A minibinder for a transcriptional repressor from Candidatus Aminicenantes

The target was a transcriptional repressor, or possibly one domain of it, from an unclassified member of Candidatus Aminicenantes. Its sequence was: MKRSAKDIQEMTDRFREAIRKAGIKLTPQRLEIFREAARTDDHPQIETIYRNVRRKMPTVSLDTVYRTLDLFQEMGLVSAVRPLAGRARFDADTKPHHHFVCTRCGAIRDFIDDGFDRLAASPSARKLGRVDSAHVELRGFCEDCLAQSSRS

The site had a helical part, comprising Ile46, Glu47, Leu62, Asp63, Tyr66, Arg67, Asp70, Gln73 and Glu74, and a loop part, comprising Ala80, Pro83, Ala85, Gly86, Arg87, Ala88 and Phe90. All structures and binding effects described here were computed, and none was measured.

The starting design was a minibinder of 69 residues: MIEVKRGARQLFYRMRRRGLLGPDADARARAAIRRIIRRNGYTDPSQPYYQFMERRAMEVFRALVAAAQ

Co-folded model of the target and the binder:
């Protein structure tokens, strides 16, 4: 699903501020790579990001895109999502949220749930160290795959 | 990519602790890094991103070996 132009701009503005605070040079290539990662909420494959950036910036290399996304991941500006068929996928929405993973088709859906957001670390986990975040990943069959399976 | 690079760092410290940083270190590290990449769901070594992760993880490992010399 494509995000609206307004949503992309808001994400891009937060990205610009984060880059400025980190003292990292904001280049046109870095900005465009982030914008393409933010363009949709369906966790675009890295190859799709590259193809779309190259249309606007024909001289960009695949290695540049990969190293830039690696840098963004190190900075917490994007996150890598569970691969679909061995292909890397990225999410520019770094707010806490949970994932539903379809084990048949590999689709990943984001969702927010106040109950899961309040999930406290167990006493056992607290013995291991400070818990800074938790994410719930649900696994099962998505509605599309269930509809295919239940047709007879 | 963060998980694969972390795995490469952990691998370095484990291999150093076990005295495995000799002439076979690069080959041992590459094999272990490939296993780490597969554990993270990247199963096709012909894909450019797989190859990028392997190169980047080997760079991390080799930098640690060089710093330890």
């Amino acid at each position: 699903m494509k995000r609206s132009a307004k949503d992309i701009q808001e994400m891009t503005d937060r990205f610009r501020e984060a880059i400025r605070k980190a003292g990292i040079k904001l280049t046109p290539q870095r900005l465009e790579i982030f914008r393409e990662a933010a363009r949709t909420d369906d966790h675009p494959q890295i190859e799709t990001i590259y193809r779309n950036v190259r249309r606007k910036m024909p001289t960009v290399s695949l290695d540049t895109v990969y190293r830039t996304l690696d840098l963004f991941q190190e900075m917490g500006l994007v996150s890598a999502v569970r691969p679909l068929a061995g292909r890397a996928r990225f999410d520019a929405d770094t707010k806490p949220h949970h994932h539903f993973v379809c084990t048949r088709c590999g689709a990943i859906r984001d969702f927010i749930d106040d109950g899961f957001d309040r999930l406290a670390a167990s006493p056992s986990a607290r013995k291991l160290g400070r818990v800074d975040s938790a994410h719930v990943e649900l696994r099962g069959f998505c509605e599309d795959c269930l509809a295919q399976s239940s047709r007879s | 990519m963060i998980e694969v690079k972390r795995g490469a760092r952990q691998l370095f410290y484990r291999m150093r602790r076990r005295g495995l940083l000799g002439p076979d270190a690069d080959a041992r590290a590459r094999a272990a890094i490939r296993r780490i990449i597969r554990r993270n769901g990247y199963t096709d070594p012909s894909q450019p991103y797989y190859q990028f992760m392997e190169r980047r993880a080997m760079e991390v490992f080799r930098a640690l070996v060089a710093a330890a010399q």

At the binder's N-terminus, Met1 and Ile2 met the target's Gln73, and Lys5 formed salt bridges with Asp70 and Glu74. The binder's third helix laid Pro48, Tyr49 and Phe52 against the target's Tyr66 and its surroundings, while Arg55, Arg56 and Glu59 paired with the target's Asp63, Asp70 and Arg67, respectively. Tyr42, in a binder loop, rested on the target's Pro83 and Ala88. Each candidate was made from the best design so far and compared with it, and all swaps refer to the binder.

The I2L+F52L candidate was predicted to be a weaker binder than the starting design. Ile2 had packed on the target's Gln73, and Phe52 on its Tyr66 and Arg67, but the new complex could not be modelled with confidence. Leucine may have covered Tyr66 and Arg67 less well than an aromatic ring, although the effects of the two swaps could not be separated.

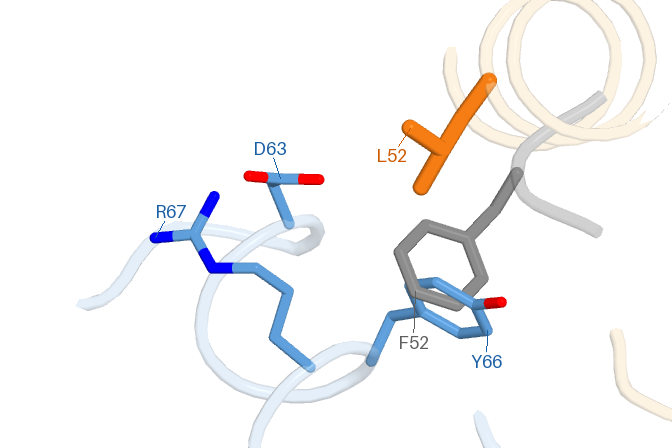
The F52L swap beside target Asp63, Tyr66 and Arg67, with the old side chain in gray, the new one in orange and target residues in blue. Only one of the repeated predictions is pictured each time, with dashes for its possible hydrogen bonds; the discussion ignores those that don't recur across predictions.

With I2E+K5E, the binder was a weaker predicted hit than the starting design. No reliable placement was found. The swaps replaced a lysine that had bridged the target's Asp70 and Glu74 and brought two negative charges toward this acidic patch, so repulsion was a plausible cause.

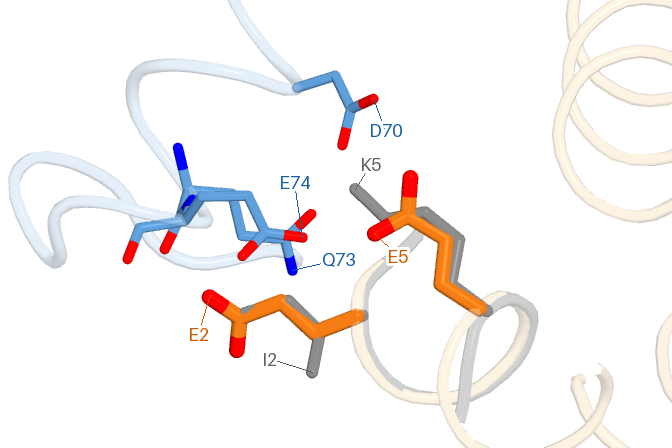
I2E+K5E laid onto the earlier design's pose, with target Asp70, Gln73 and Glu74.

Computed scoring placed I2S+E3Y+K5R below the starting design. Its binding mode was uncertain. Glu3 had only grazed the target's Gln73, and arginine preserved the charge of Lys5, so a positive charge at position 5 was not enough to sustain this combination. The responsible swap could not be identified.

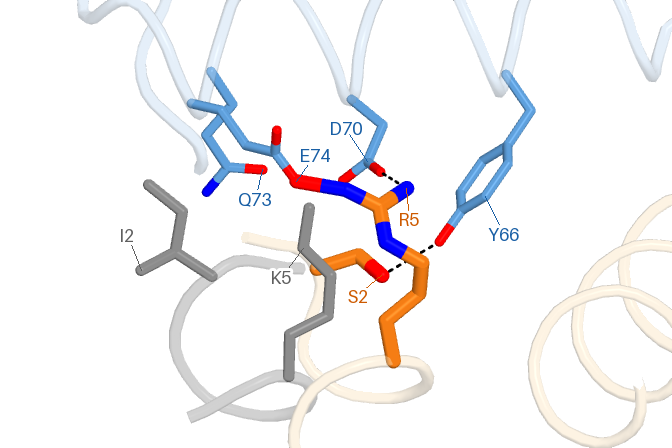
I2S and K5R with target Tyr66, Asp70, Gln73 and Glu74.

For I2S+F52W, predicted affinity was higher than for the starting design. Where Ile2 had packed on the target's Gln73, Ser2 hydrogen-bonded to Glu74. Trp52 kept the packing on Tyr66 and Arg67, extended it to Asp70 and added a hydrogen bond to Asp63, as suits a broad indole ring bearing an NH donor. The salt bridges from binder Arg55 to Asp63 and from binder Glu59 to Arg67 were lost, suggesting that the new contacts more than compensated. Neither swap could be credited alone, and both were carried forward.

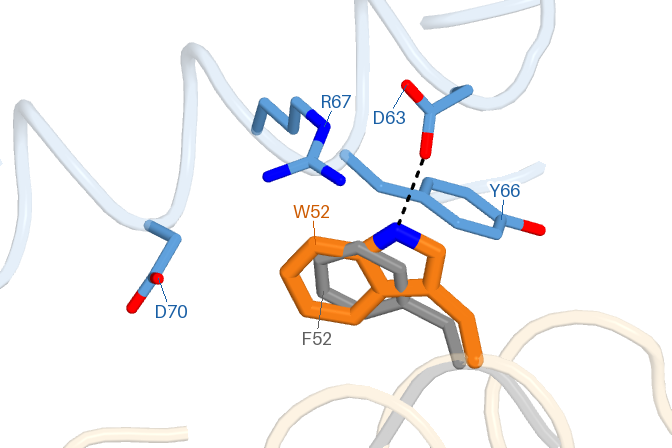
F52W with target Asp63, Tyr66, Arg67 and Asp70.

The Q47L candidate was predicted to bind far more strongly than the best design so far. In the loop before the binder's third helix, Gln47 had hydrogen-bonded to the target's Arg87, whereas Leu47 packed against it. Arginine has a hydrocarbon stem beneath its charged tip, and covering that surface may have been worth more than a hydrogen bond for which water could compete. The swap was retained.

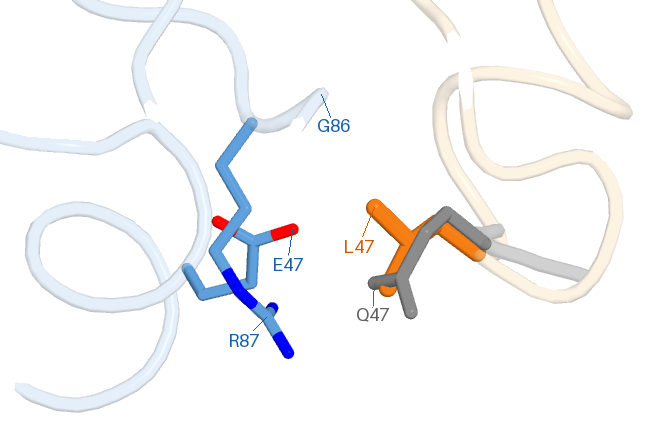
Q47L with target Glu47, Gly86 and Arg87.

The binder carrying A66R was a comparable hit to the best design so far in the predictions. Neither alanine nor arginine at this position, late in the third helix, made lasting contact with the target, which was consistent with the lack of effect. The swap was not adopted at this stage.

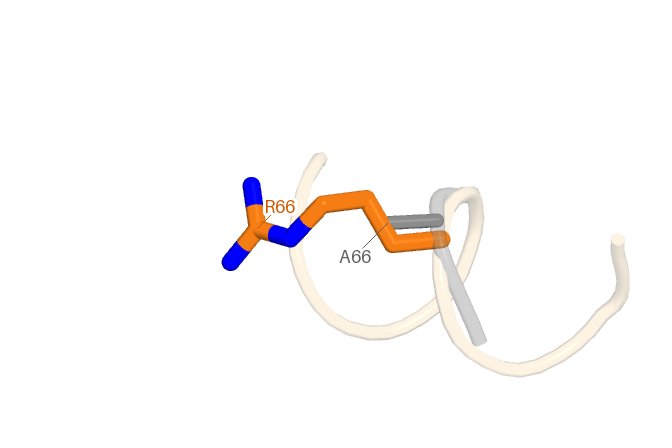
A66R, with no target residue near enough to be drawn.

Modelling ranked E59D below the best design so far. Glu59, in the binder's third helix, had already lost its salt bridge, and Asp59 likewise had no stable partner on the target. The contacts therefore did not explain the decline.

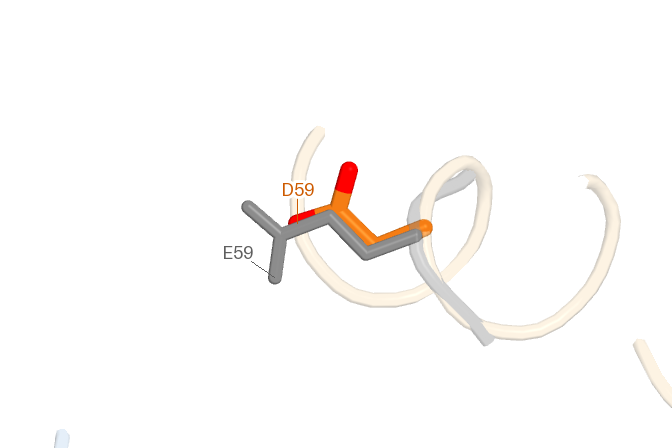
E59D, with no target residue close enough to show.

The expected affinity of M1Q was much lower than that of the best design so far. Met1 had packed on the target's Asp70 while its backbone hydrogen-bonded to Gln73, and with glutamine no dependable pose emerged. Since glutamine has the same backbone, the loss pointed to a role for the flexible, nonpolar methionine side chain.

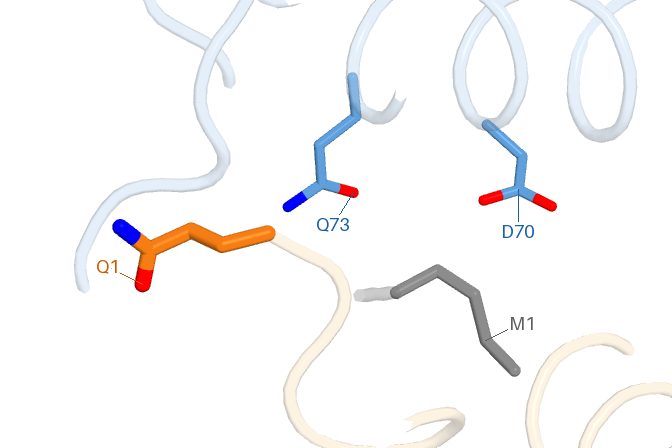
M1Q superposed on the earlier design's pose, with target Asp70 and Gln73.

The M1I+D44G candidate was modelled as a far weaker binder than the best design so far. Its position on the target was unresolved. Isoleucine is nonpolar but branched and shorter than methionine, and may have fitted poorly against the target's Asp70. Binder Asp44 had scarcely reached the target's Gly86, though glycine there could have loosened the loop, so either swap might have contributed.

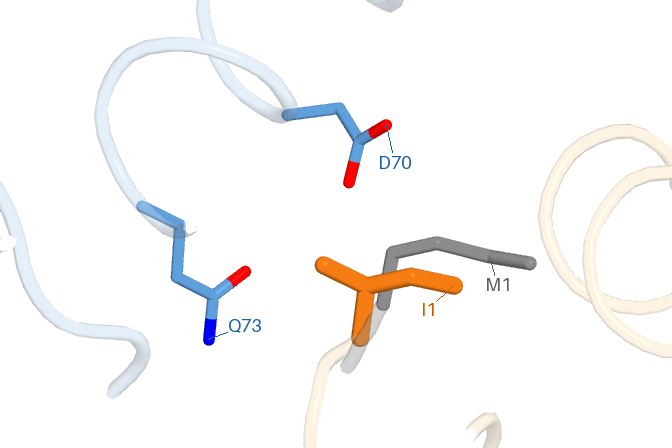
M1I with target Asp70 and Gln73.

With M1L+S2G+K5L, the predicted hit was much weaker than the best design so far. The complex could not be placed reliably. These swaps altered Met1, removed the side chain of Ser2, which by then lay against the target's Gln73 and formed a backbone hydrogen bond to it, and eliminated the charge that paired with Asp70 and Glu74. The N-terminal anchor was probably disrupted, though no single cause was isolated.

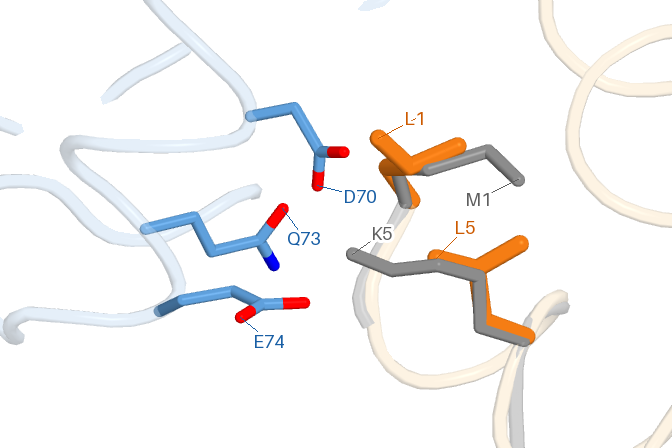
M1L and K5L laid onto the earlier design's pose, with target Asp70, Gln73 and Glu74.

Computed scoring put S2E+K5S+Y42R far below the best design so far. No trustworthy pose was obtained. An acid was introduced near the target's Glu74 while the neutralizing lysine was removed, and a charged chain replaced the ring that had rested on the target's nonpolar Pro83 and Ala88. Any of these changes could have been costly.

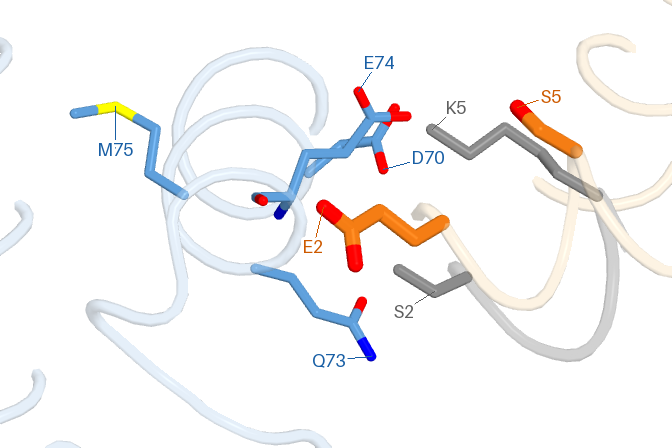
S2E and K5S superposed on the earlier design's pose, with target Asp70, Gln73, Glu74 and Met75.

For Y49E, predicted affinity was far lower than for the best design so far. Tyr49 had packed among the target's Ile46, Tyr66 and Ala88, with a backbone hydrogen bond to Tyr66, whereas the variant had no well-defined binding mode. Replacing the ring with a smaller, charged group in these largely nonpolar surroundings probably sacrificed packing and incurred a cost for shedding water.

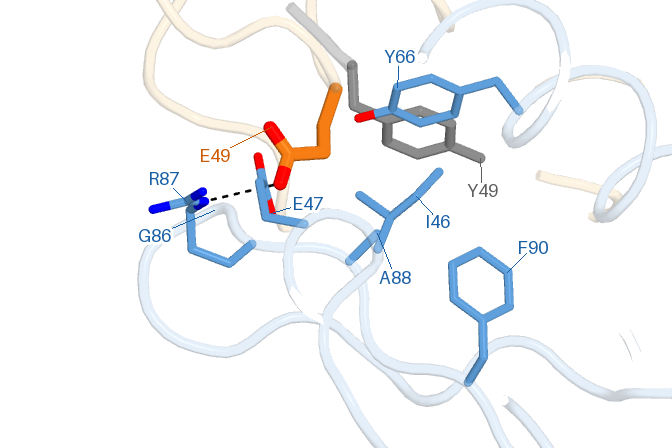
Y49E with target Ile46, Tyr66, Ala88, Phe90 and neighbouring residues.

The N40L candidate was expected to be a much weaker binder than the best design so far. Asn40, at the end of the binder's second helix, had only brushed the target's Pro83, yet the variant could not be positioned with confidence. So slight a contact did not account for the result. Asparagine may instead have helped to terminate the helix and orient the following loop.

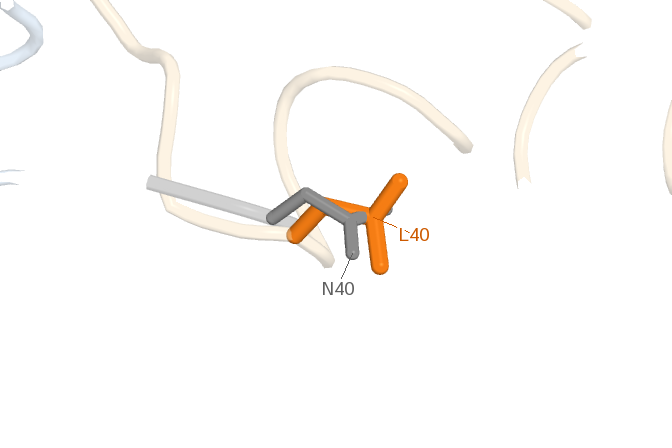
N40L, with no target residue within drawing range.

The binder carrying G41A was a far weaker modelled hit than the best design so far. Gly41 had made only marginal contact with the target's Pro83 and Gly86, but adding a methyl group left the pose uncertain. The turn leading to binder Tyr42 may have required a backbone conformation that glycine adopts most easily, or had no room for a side chain.

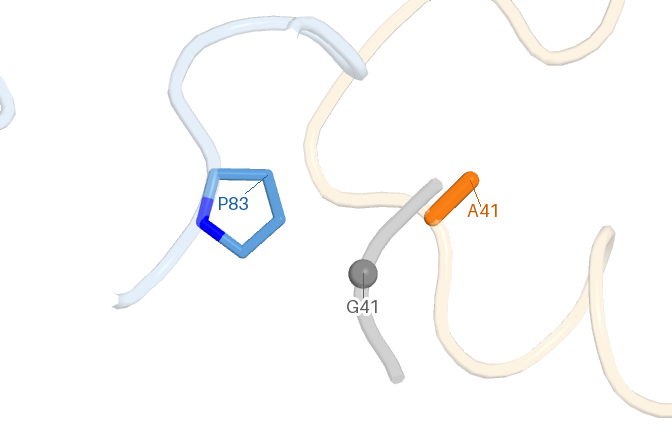
G41A laid onto the earlier design's pose, with target Pro83.

Modelling placed A8V+E59D+A66R above the best design so far. None of these binder positions held a persistent contact with the target before or after, so the interface offered no explanation. Individually, E59D had been unfavorable and A66R neutral. This made A8V, in the first helix, a possible source of the gain, perhaps through the binder's internal packing, but it was not tested alone and the swaps may have acted jointly. All three were carried forward.

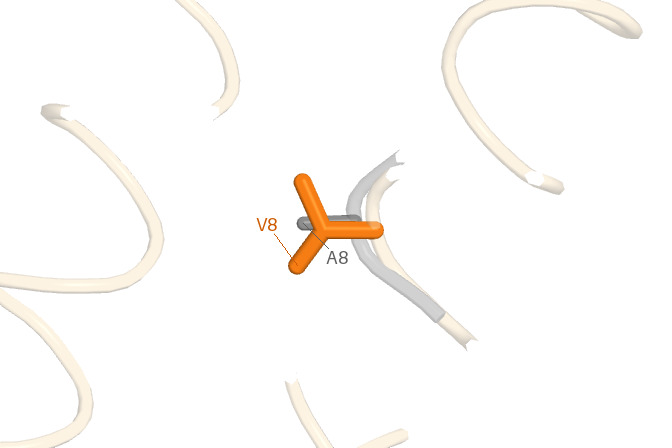
A8V, with no target residue close enough to appear.

The computed affinity of P48R was much lower than that of the best design so far. Pro48 had packed on the target's Tyr66, and the arginine variant yielded no credible pose. Proline suits the start of a helix and offers a compact nonpolar surface to an aromatic ring, and a long, charged side chain probably served neither function.

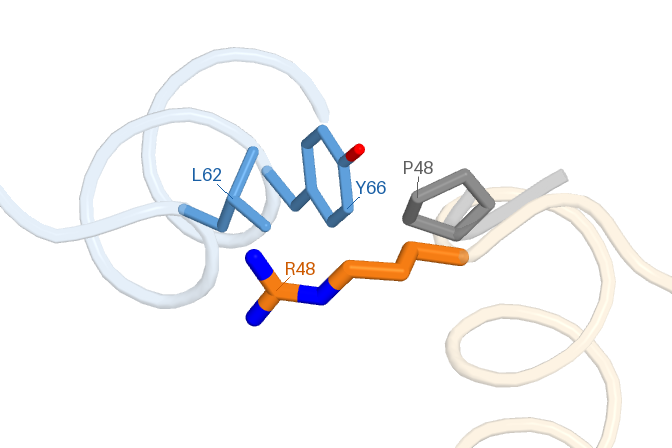
P48R superposed on the earlier design's pose, with target Leu62 and Tyr66.

The E3M+N40W+G41D candidate was predicted to bind far more weakly than the best design so far. Its placement was again uncertain. Methionine lacked the carboxylate of Glu3, which by then hydrogen-bonded to the target's Gln73, and the other swaps put larger residues into the turn beside the target's Pro83. The outcome agreed with those of N40L and G41A, although it could not be assigned to one swap.

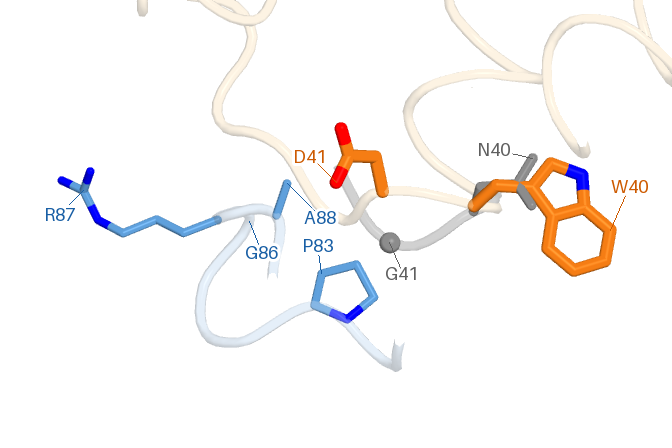
G41D and N40W laid onto the earlier design's pose, with target Pro83, Gly86, Arg87 and Ala88.

The best design overall combined I2S+A8V+Q47L+F52W+E59D+A66R. It was predicted to bind far better than the starting design, and its interface was modelled with confidence. Its sequence was: MSEVKRGVRQLFYRMRRRGLLGPDADARARAAIRRIIRRNGYTDPSLPYYQWMERRAMDVFRALVRAAQ

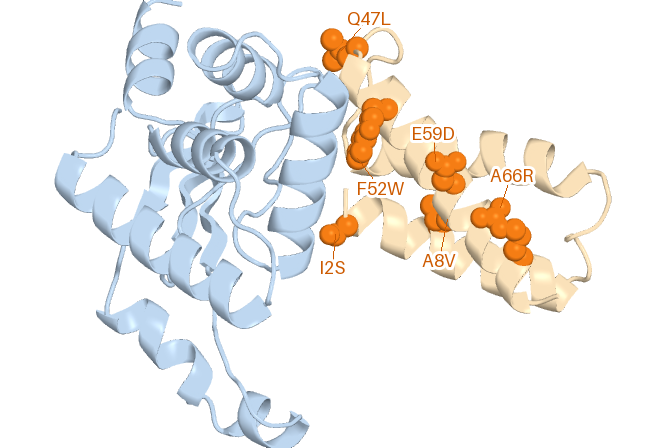
The whole final complex, with the target in pale blue, the binder in pale orange and side chains that differ from the start as orange spheres.

Taken together, the predictions favored a binder with nonpolar and aromatic side chains around the target's Tyr66: proline at binder position 48, tyrosine at 49 and tryptophan at 52, which also hydrogen-bonded to Asp63. Leucine at 47, against the target's Arg87, gave the clearest gain from a single swap, and Tyr42 covered the target's Pro83 and Ala88. For the target's Asp70, Gln73 and Glu74, the predictions favored methionine at binder position 1, the hydrogen-bonding Ser2 and Glu3, and positive charge from Lys5 and Arg56, although the evidence for positions 2, 3, 5, 42 and 52 came from combined swaps and Arg56 was never varied. They argued against charged residues at binder positions 48 and 49, acids at 2 and 5, and replacement of Met1. They also favored leaving Asn40 and Gly41 intact, even though these residues hardly touched the target.